An arginine projects from a helix in the middle of the site, about one turn from a methionine that lies between two cysteines. The target is a heavy-metal-associated domain-containing protein from Neglectibacter, and the binder is an antibody Fv. Every structure and effect here is predicted, and none rests on a binding measurement.

Target sequence: MFGKKDRQEIKIGINGMHCEMCSARMQKAFLDAKGVLKAEVSLSDKCADIVYDAGKISAKDLKNIVTETGYEPV

Starting design: VH: EVQLVESGGGLVQPGGSLRLSCAASGYTKYLPYFNWVRQAPGKGLEWVGDIHQVLGVTNYNQNFKDRFTISRDKSKNTAYLQMNSLRAEDTAVYYCARLLHNPDIPFMFLYWGQGTLVTVSS VL: DIQMTQSPSSLSASVGDRVTITCRASESLSGENKDFLNWFQQKPGKAPKLLIYSASTLQSGVPSRFSGSGSGTDFTLTISSLQPEDFATYYCHQGKALPMAFGQGTKVEIK

Binder residues carry H: or L: for the heavy or light chain, and target residues have no prefix. Numbering runs sequentially along each chain and follows no antibody scheme. Each step modifies the working design, meaning the best one so far.

The first step changes L to E at position H:99 and E to Y at position L:32. H:L99 only grazes R25, the central arginine, while L:E32 hydrogen-bonds with H18 and forms a salt bridge with K46. Predicted binding is improved, and both edits are kept. H:E99 now forms a salt bridge with R25, already the partner of H:D50. L:Y32 rests against H18 and L43 and bonds to the L43 backbone. The added charge pair plausibly helps, though the two effects cannot be separated.

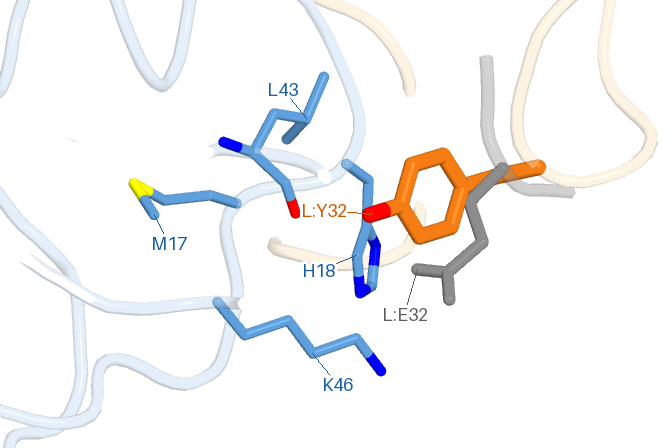
E to Y at position L:32 beside M17, H18, L43 and K46, with the old side chain gray, the new one orange and target residues blue. Dashes in these pictures mark polar contacts in a single prediction; a bond that most other predictions lack is treated as absent in the text.

Step two combines D to S at position H:104, F to Y at position H:107 and L to V at position L:98. H:D104 brushes H18, H:F107 lies against C19, M21 and C22, and L:L98 touches M21. The modelled interface deteriorates sharply, and the edits are dropped. The variant cannot be placed reliably on the target, so disturbed packing around M21 is only a guess.

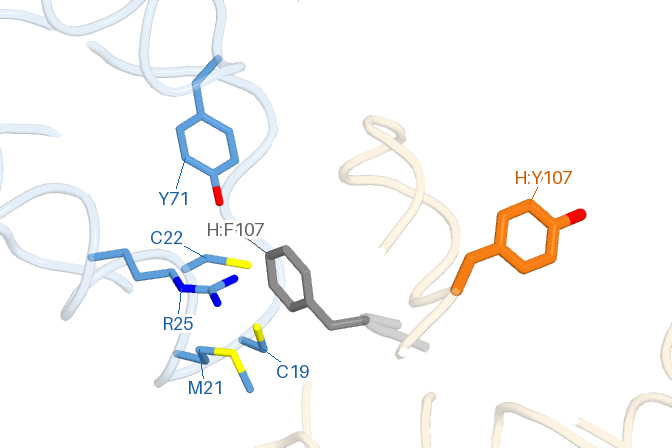
F to Y at position H:107, laid onto the earlier design's pose near C19, M21, C22, R25 and Y71.

Step three changes Y to P at position H:33, whose ring leans on R25. The modelled interaction gets much weaker, and the tyrosine stays. No dependable complex emerges. Proline removes the ring and constrains the backbone, and either change could unsettle the loop beside the arginine.

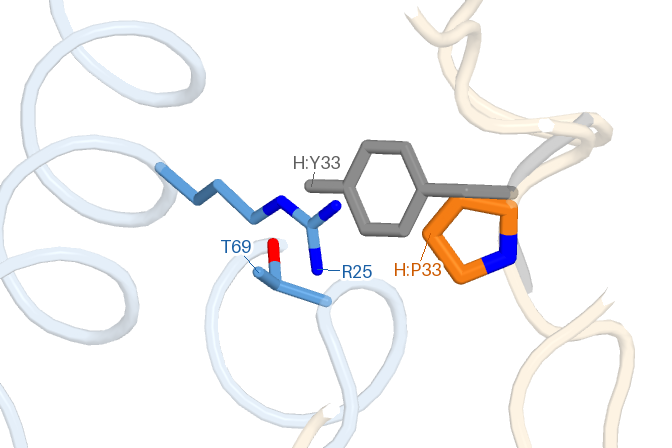
Y to P at position H:33, with R25 and T69.

Step four changes N to L at position H:102, which has no lasting contact with the target. Predicted binding is essentially unchanged, and the edit is not adopted. Leucine finds no steady partner either, which probably explains why polarity matters little here.

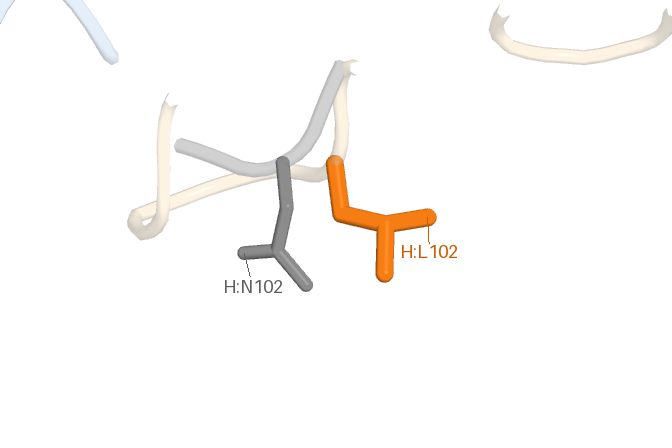
N to L at position H:102, with no target residue close enough to draw.

Step five changes H to N at position H:52, where histidine hydrogen-bonds to the E68 backbone. The modelled interaction gets much stronger, and asparagine enters the working design. It bonds to the same backbone, while elsewhere L:F36 gains contact with H18 and L:K96 gains a backbone hydrogen bond with E20. The smaller side chain may let the whole Fv settle better, but the local contact alone does not explain so large a gain.

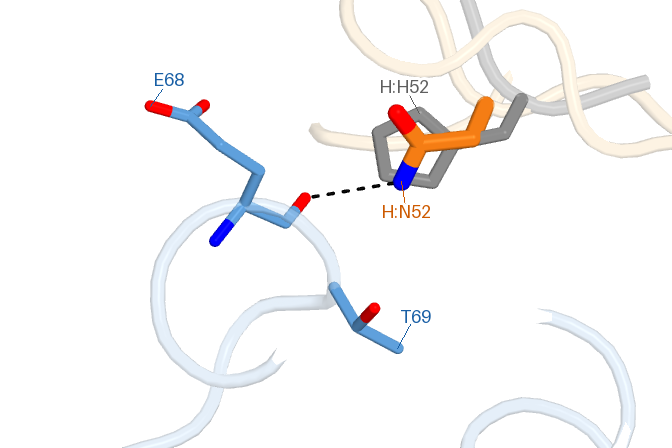
H to N at position H:52, with E68 and T69.

Step six pairs L to I at position H:55 with V to F at position H:57. The leucine covers I65 and E68, and the valine sits against K28, A29 and D32. The pair is expected to hurt badly and is discarded. H:I55 loses I65, whereas H:F57 keeps its neighbors and adds R25 and T69. More contacts need not mean a better fit: the ring may crowd the helices, or the differently branched isoleucine may fit poorly.

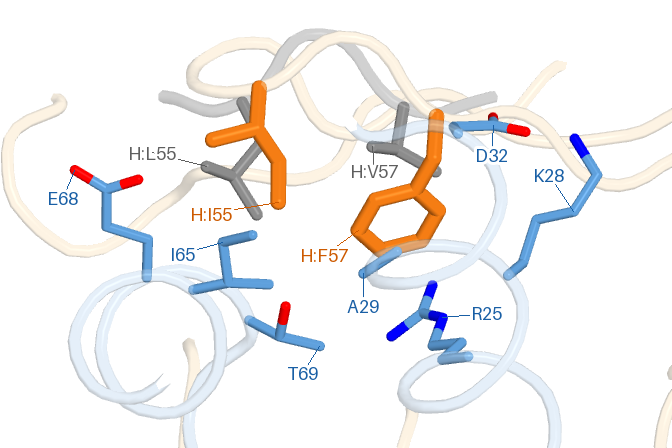
V to F at position H:57 and L to I at position H:55, among R25, K28, A29, D32, I65, E68 and T69.

Step seven brings P to Y at position H:32, E to D at position H:99 and A to M at position L:97. The proline skims E68 and T69, the glutamate pairs with R25, and the alanine skims E20 and M21. Predicted binding is reduced, so the working design stands. H:Y32 reaches G70, L:M97 reaches E20, and H:D99 retains the salt bridge. The shorter acid might bridge less comfortably, but the contacts reveal no clear culprit.

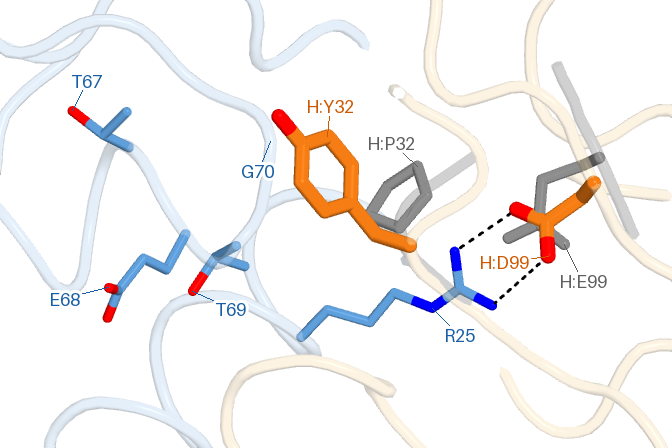
P to Y at position H:32 and E to D at position H:99, with R25 and T67 through G70.

Step eight changes D to S at position H:104, F to W at position H:107 and L to W at position L:98. The aspartate grazes H18, the phenylalanine covers C19, M21 and C22, and the leucine meets M21. The modelled interaction gets weaker, and nothing is kept. H:S104 has no steady contact, H:W107 touches M21, G70 and Y71 and hydrogen-bonds to Y71, and L:W98 spans M21, A24 and R25. L:K96 loses its backbone bond with E20, suggesting that the added bulk displaces neighbors.

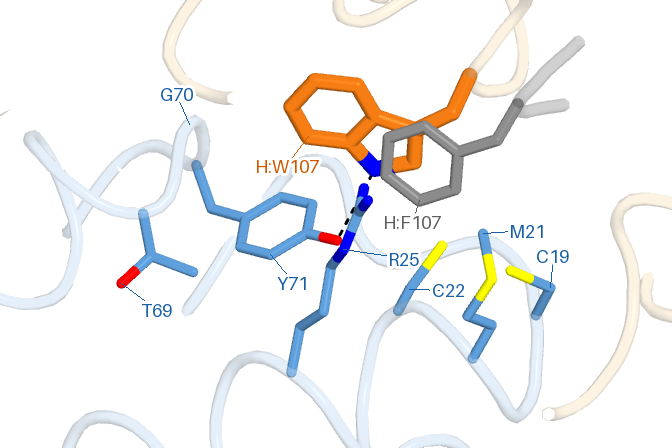
F to W at position H:107, with target residues including C19, M21, C22, G70 and Y71.

Step nine makes Y to F at position H:33, I to E at position H:105 and Y to E at position L:32. H:Y33 leans on R25, H:I105 has no regular partner, and L:Y32 touches H18 and L43. The modelled interface improves, and all three carry forward. H:F33 contacts both R25 and T69, L:E32 recovers its salt bridge with K46, and H:E105 remains unengaged, while H:F107 leaves both cysteines. The new packing or the restored charge pair may contribute, but position L:32 has now changed in both directions during favorable steps, so its preference is unclear.

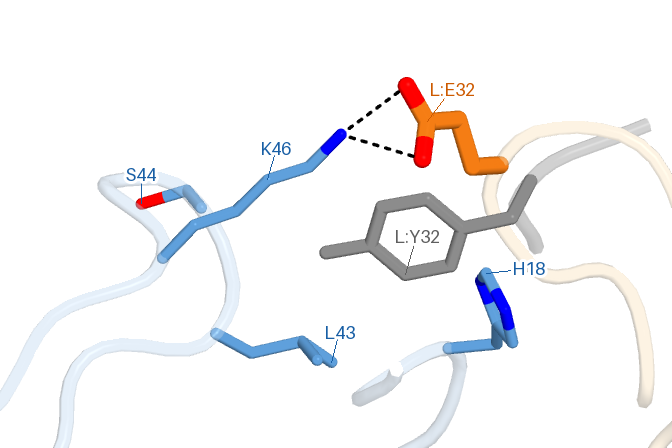
Y to E at position L:32, with H18, L43, S44 and K46.

Step ten changes H to V at position H:101, P to L at position H:103 and G to N at position L:95. The histidine bonds to the G70 backbone, the proline's backbone bonds to H18, and the glycine lightly touches C19 and M21. The set is expected to help and joins the working design. H:V101 rests on G70, H:L103 keeps the H18 bond while reaching Y71 and E72, and L:N95 meets M21. Broader packing seems to outweigh the lost hydrogen bond, though no single edit can take the credit.

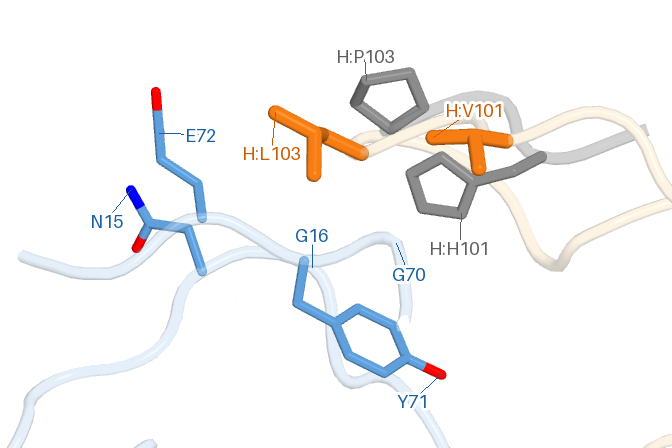
P to L at position H:103 and H to V at position H:101, with N15, G16, G70, Y71 and E72.

Step eleven combines F to E at position H:33, N to Y at position H:59 and D to Q at position H:104. The ring lies against R25 and T69, the asparagine brushes R25 and K28, and the aspartate brushes H18. Predicted binding is greatly reduced, and the set is rejected. H:E33 touches R25 without forming a salt bridge and loses T69, H:Y59 meets A24 and K28, and H:Q104 stays marginal. H:L55 also loses I65, and H:V57 loses D32. Removing the ring is a plausible cause, in line with step three, although the new tyrosine could also shift its loop.

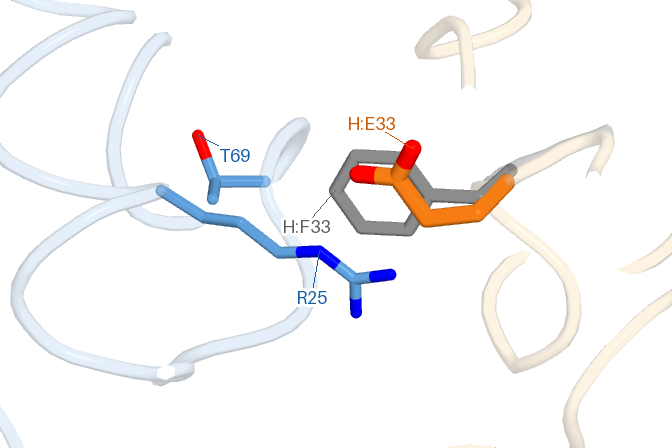
F to E at position H:33, with R25 and T69.

Step twelve makes K to E at position H:29, D to N at position L:35 and F to I at position L:36. Only the phenylalanine has steady contacts, with H18 and C19. The modelled interaction stays about as strong, and the working design is retained. L:I36 holds only C19, while H:P106 and L:E32 pick up H18, perhaps compensating. The other two positions remain unengaged.

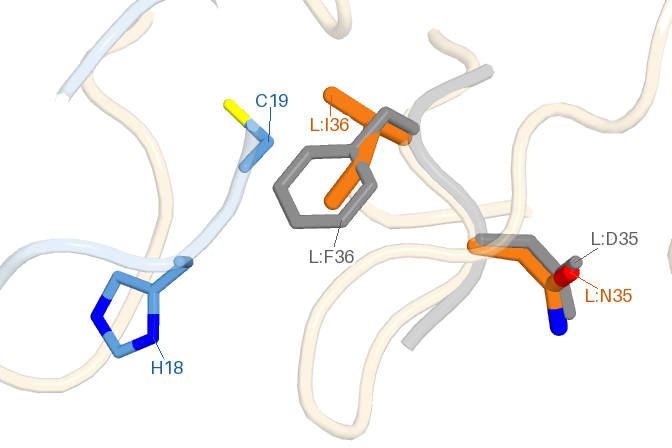
F to I at position L:36 and D to N at position L:35, with H18 and C19.

Step thirteen changes V to Q at position H:101, D to Y at position H:104 and F to R at position L:36. The valine rests on G70, the aspartate grazes H18, and the phenylalanine covers H18 and C19. Predicted binding is about the same, so none is adopted. H:Q101 lets go of G70, H:Y104 still only grazes H18, and L:R36 keeps C19. L:E32 again engages H18, suggesting that this edge can rearrange at little cost.

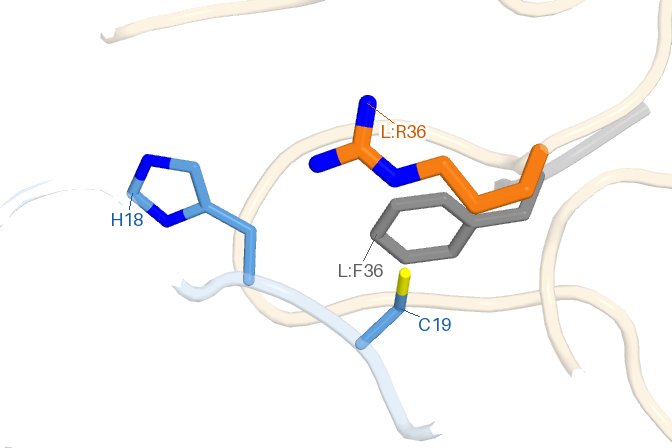
F to R at position L:36, with H18 and C19.

Step fourteen brings L to M at position H:103, F to V at position L:36 and A to L at position L:97. Beforehand, H:L103 bonds to H18 and touches Y71 and E72, L:F36 covers H18 and C19, and L:A97 skims E20 and M21. The modelled interface is no better or worse to speak of, and the edits are set aside. H:M103 keeps the backbone bond and meets G16 and E72, while L:V36 and L:L97 make only glancing contact. L:E32 trades K46 for H18, which may offset the missing ring.

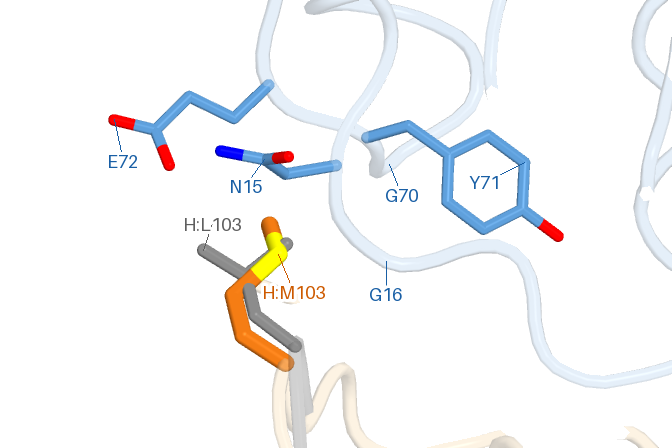
L to M at position H:103, with N15, G16, G70, Y71 and E72.

Step fifteen changes D to N at position H:50, a salt-bridge partner of R25. The modelled interaction gets far weaker, and aspartate remains. No trustworthy placement is found for the variant. Because asparagine has nearly the same shape but no charge, the negative charge is probably what matters, even with H:E99 present.

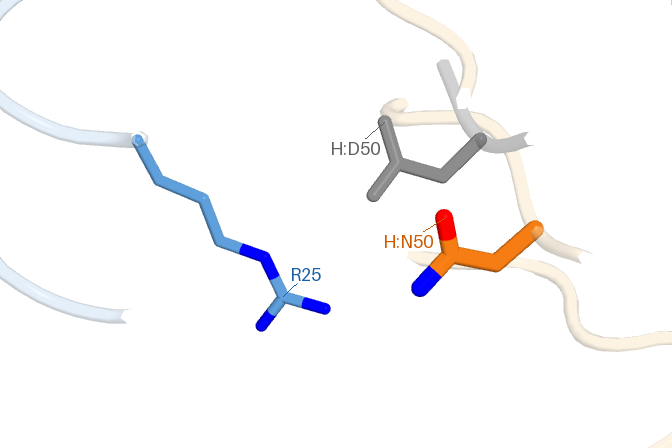
D to N at position H:50, with R25.

Step sixteen pairs F to I at position H:107 with K to A at position L:96. The ring by now lies on G70 and Y71, and the lysine's backbone bonds to those of E20 and M21. Predicted binding is effectively unchanged, and neither edit is kept. H:I107 has no steady contact, H:D104 gains a backbone bond to H18, and L:A96 preserves the lysine's bonds, presumably because they involve only main-chain atoms.

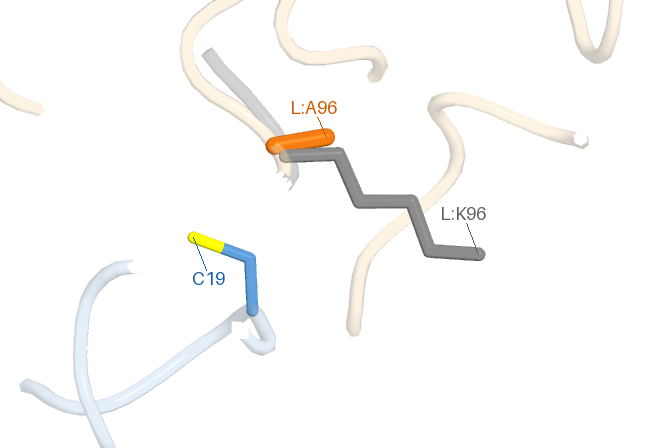
K to A at position L:96, with C19.

Step seventeen changes F to Y at position H:33, E to Y at position H:105 and F to S at position H:107. H:F33 touches R25 and T69, H:E105 now brushes H18, and H:F107 lies on G70 and Y71. The combination is expected to make little difference and is not carried forward. H:Y33 keeps R25, while H:Y105 and H:S107 merely skim H18 and M21, respectively. Either ring apparently serves at H:33, and H:107 seems able to do without one.

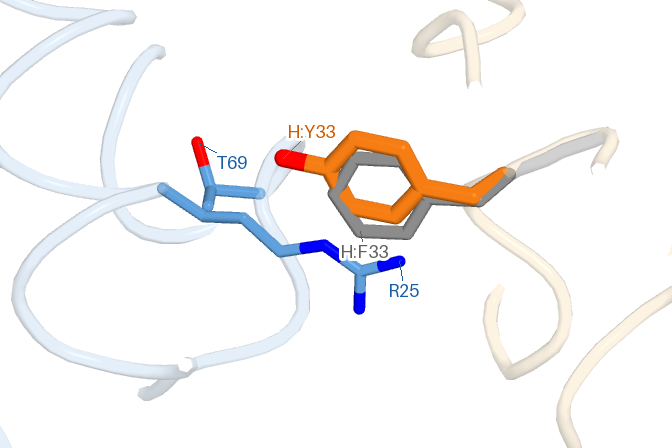
F to Y at position H:33, with R25 and T69.

The best design overall is the working design from step ten. It differs from the start by H:F33, H:N52, H:E99, H:V101, H:L103, H:E105 and L:N95. Its predicted binding is greatly improved, and its interface is modelled with confidence.

Final design: VH: EVQLVESGGGLVQPGGSLRLSCAASGYTKYLPFFNWVRQAPGKGLEWVGDINQVLGVTNYNQNFKDRFTISRDKSKNTAYLQMNSLRAEDTAVYYCARELVNLDEPFMFLYWGQGTLVTVSS VL: DIQMTQSPSSLSASVGDRVTITCRASESLSGENKDFLNWFQQKPGKAPKLLIYSASTLQSGVPSRFSGSGSGTDFTLTISSLQPEDFATYYCHQNKALPMAFGQGTKVEIK

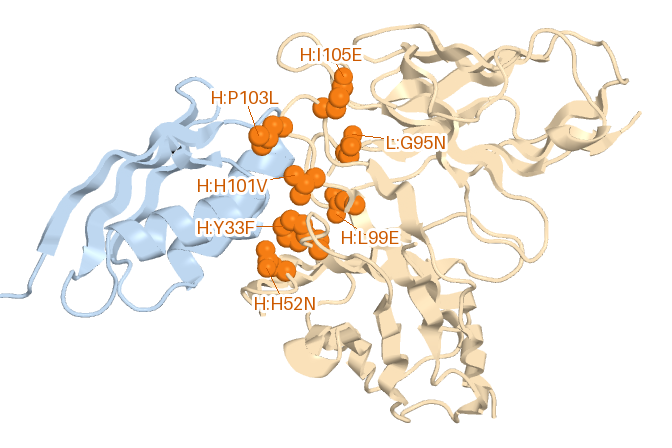
The whole final complex, with the target pale blue, the binder pale orange and side chains that differ from the start as orange spheres.

The predictions favor a binder that surrounds R25 with negative charge and an aromatic ring: aspartate at H:50, phenylalanine or tyrosine at H:33 and, less certainly, glutamate at H:99. They strongly prefer asparagine to histidine at H:52, against the E68 backbone. On the evidence of grouped edits, they also favor moderate aliphatic side chains, with H:L55 and H:V57 against the helices, L:L98 on M21, and leucine or methionine at H:103 near E72. Backbone hydrogen bonds from H:103 to H18 and from L:96 to E20 and M21 survive changes of side chain, and H:102 and L:36 tolerate the replacements tried. The things to avoid are neutralizing H:50, losing the aromatic ring at H:33 and, more tentatively, adding bulk at H:57 or H:107 or reshaping the leucines at H:55 and L:98.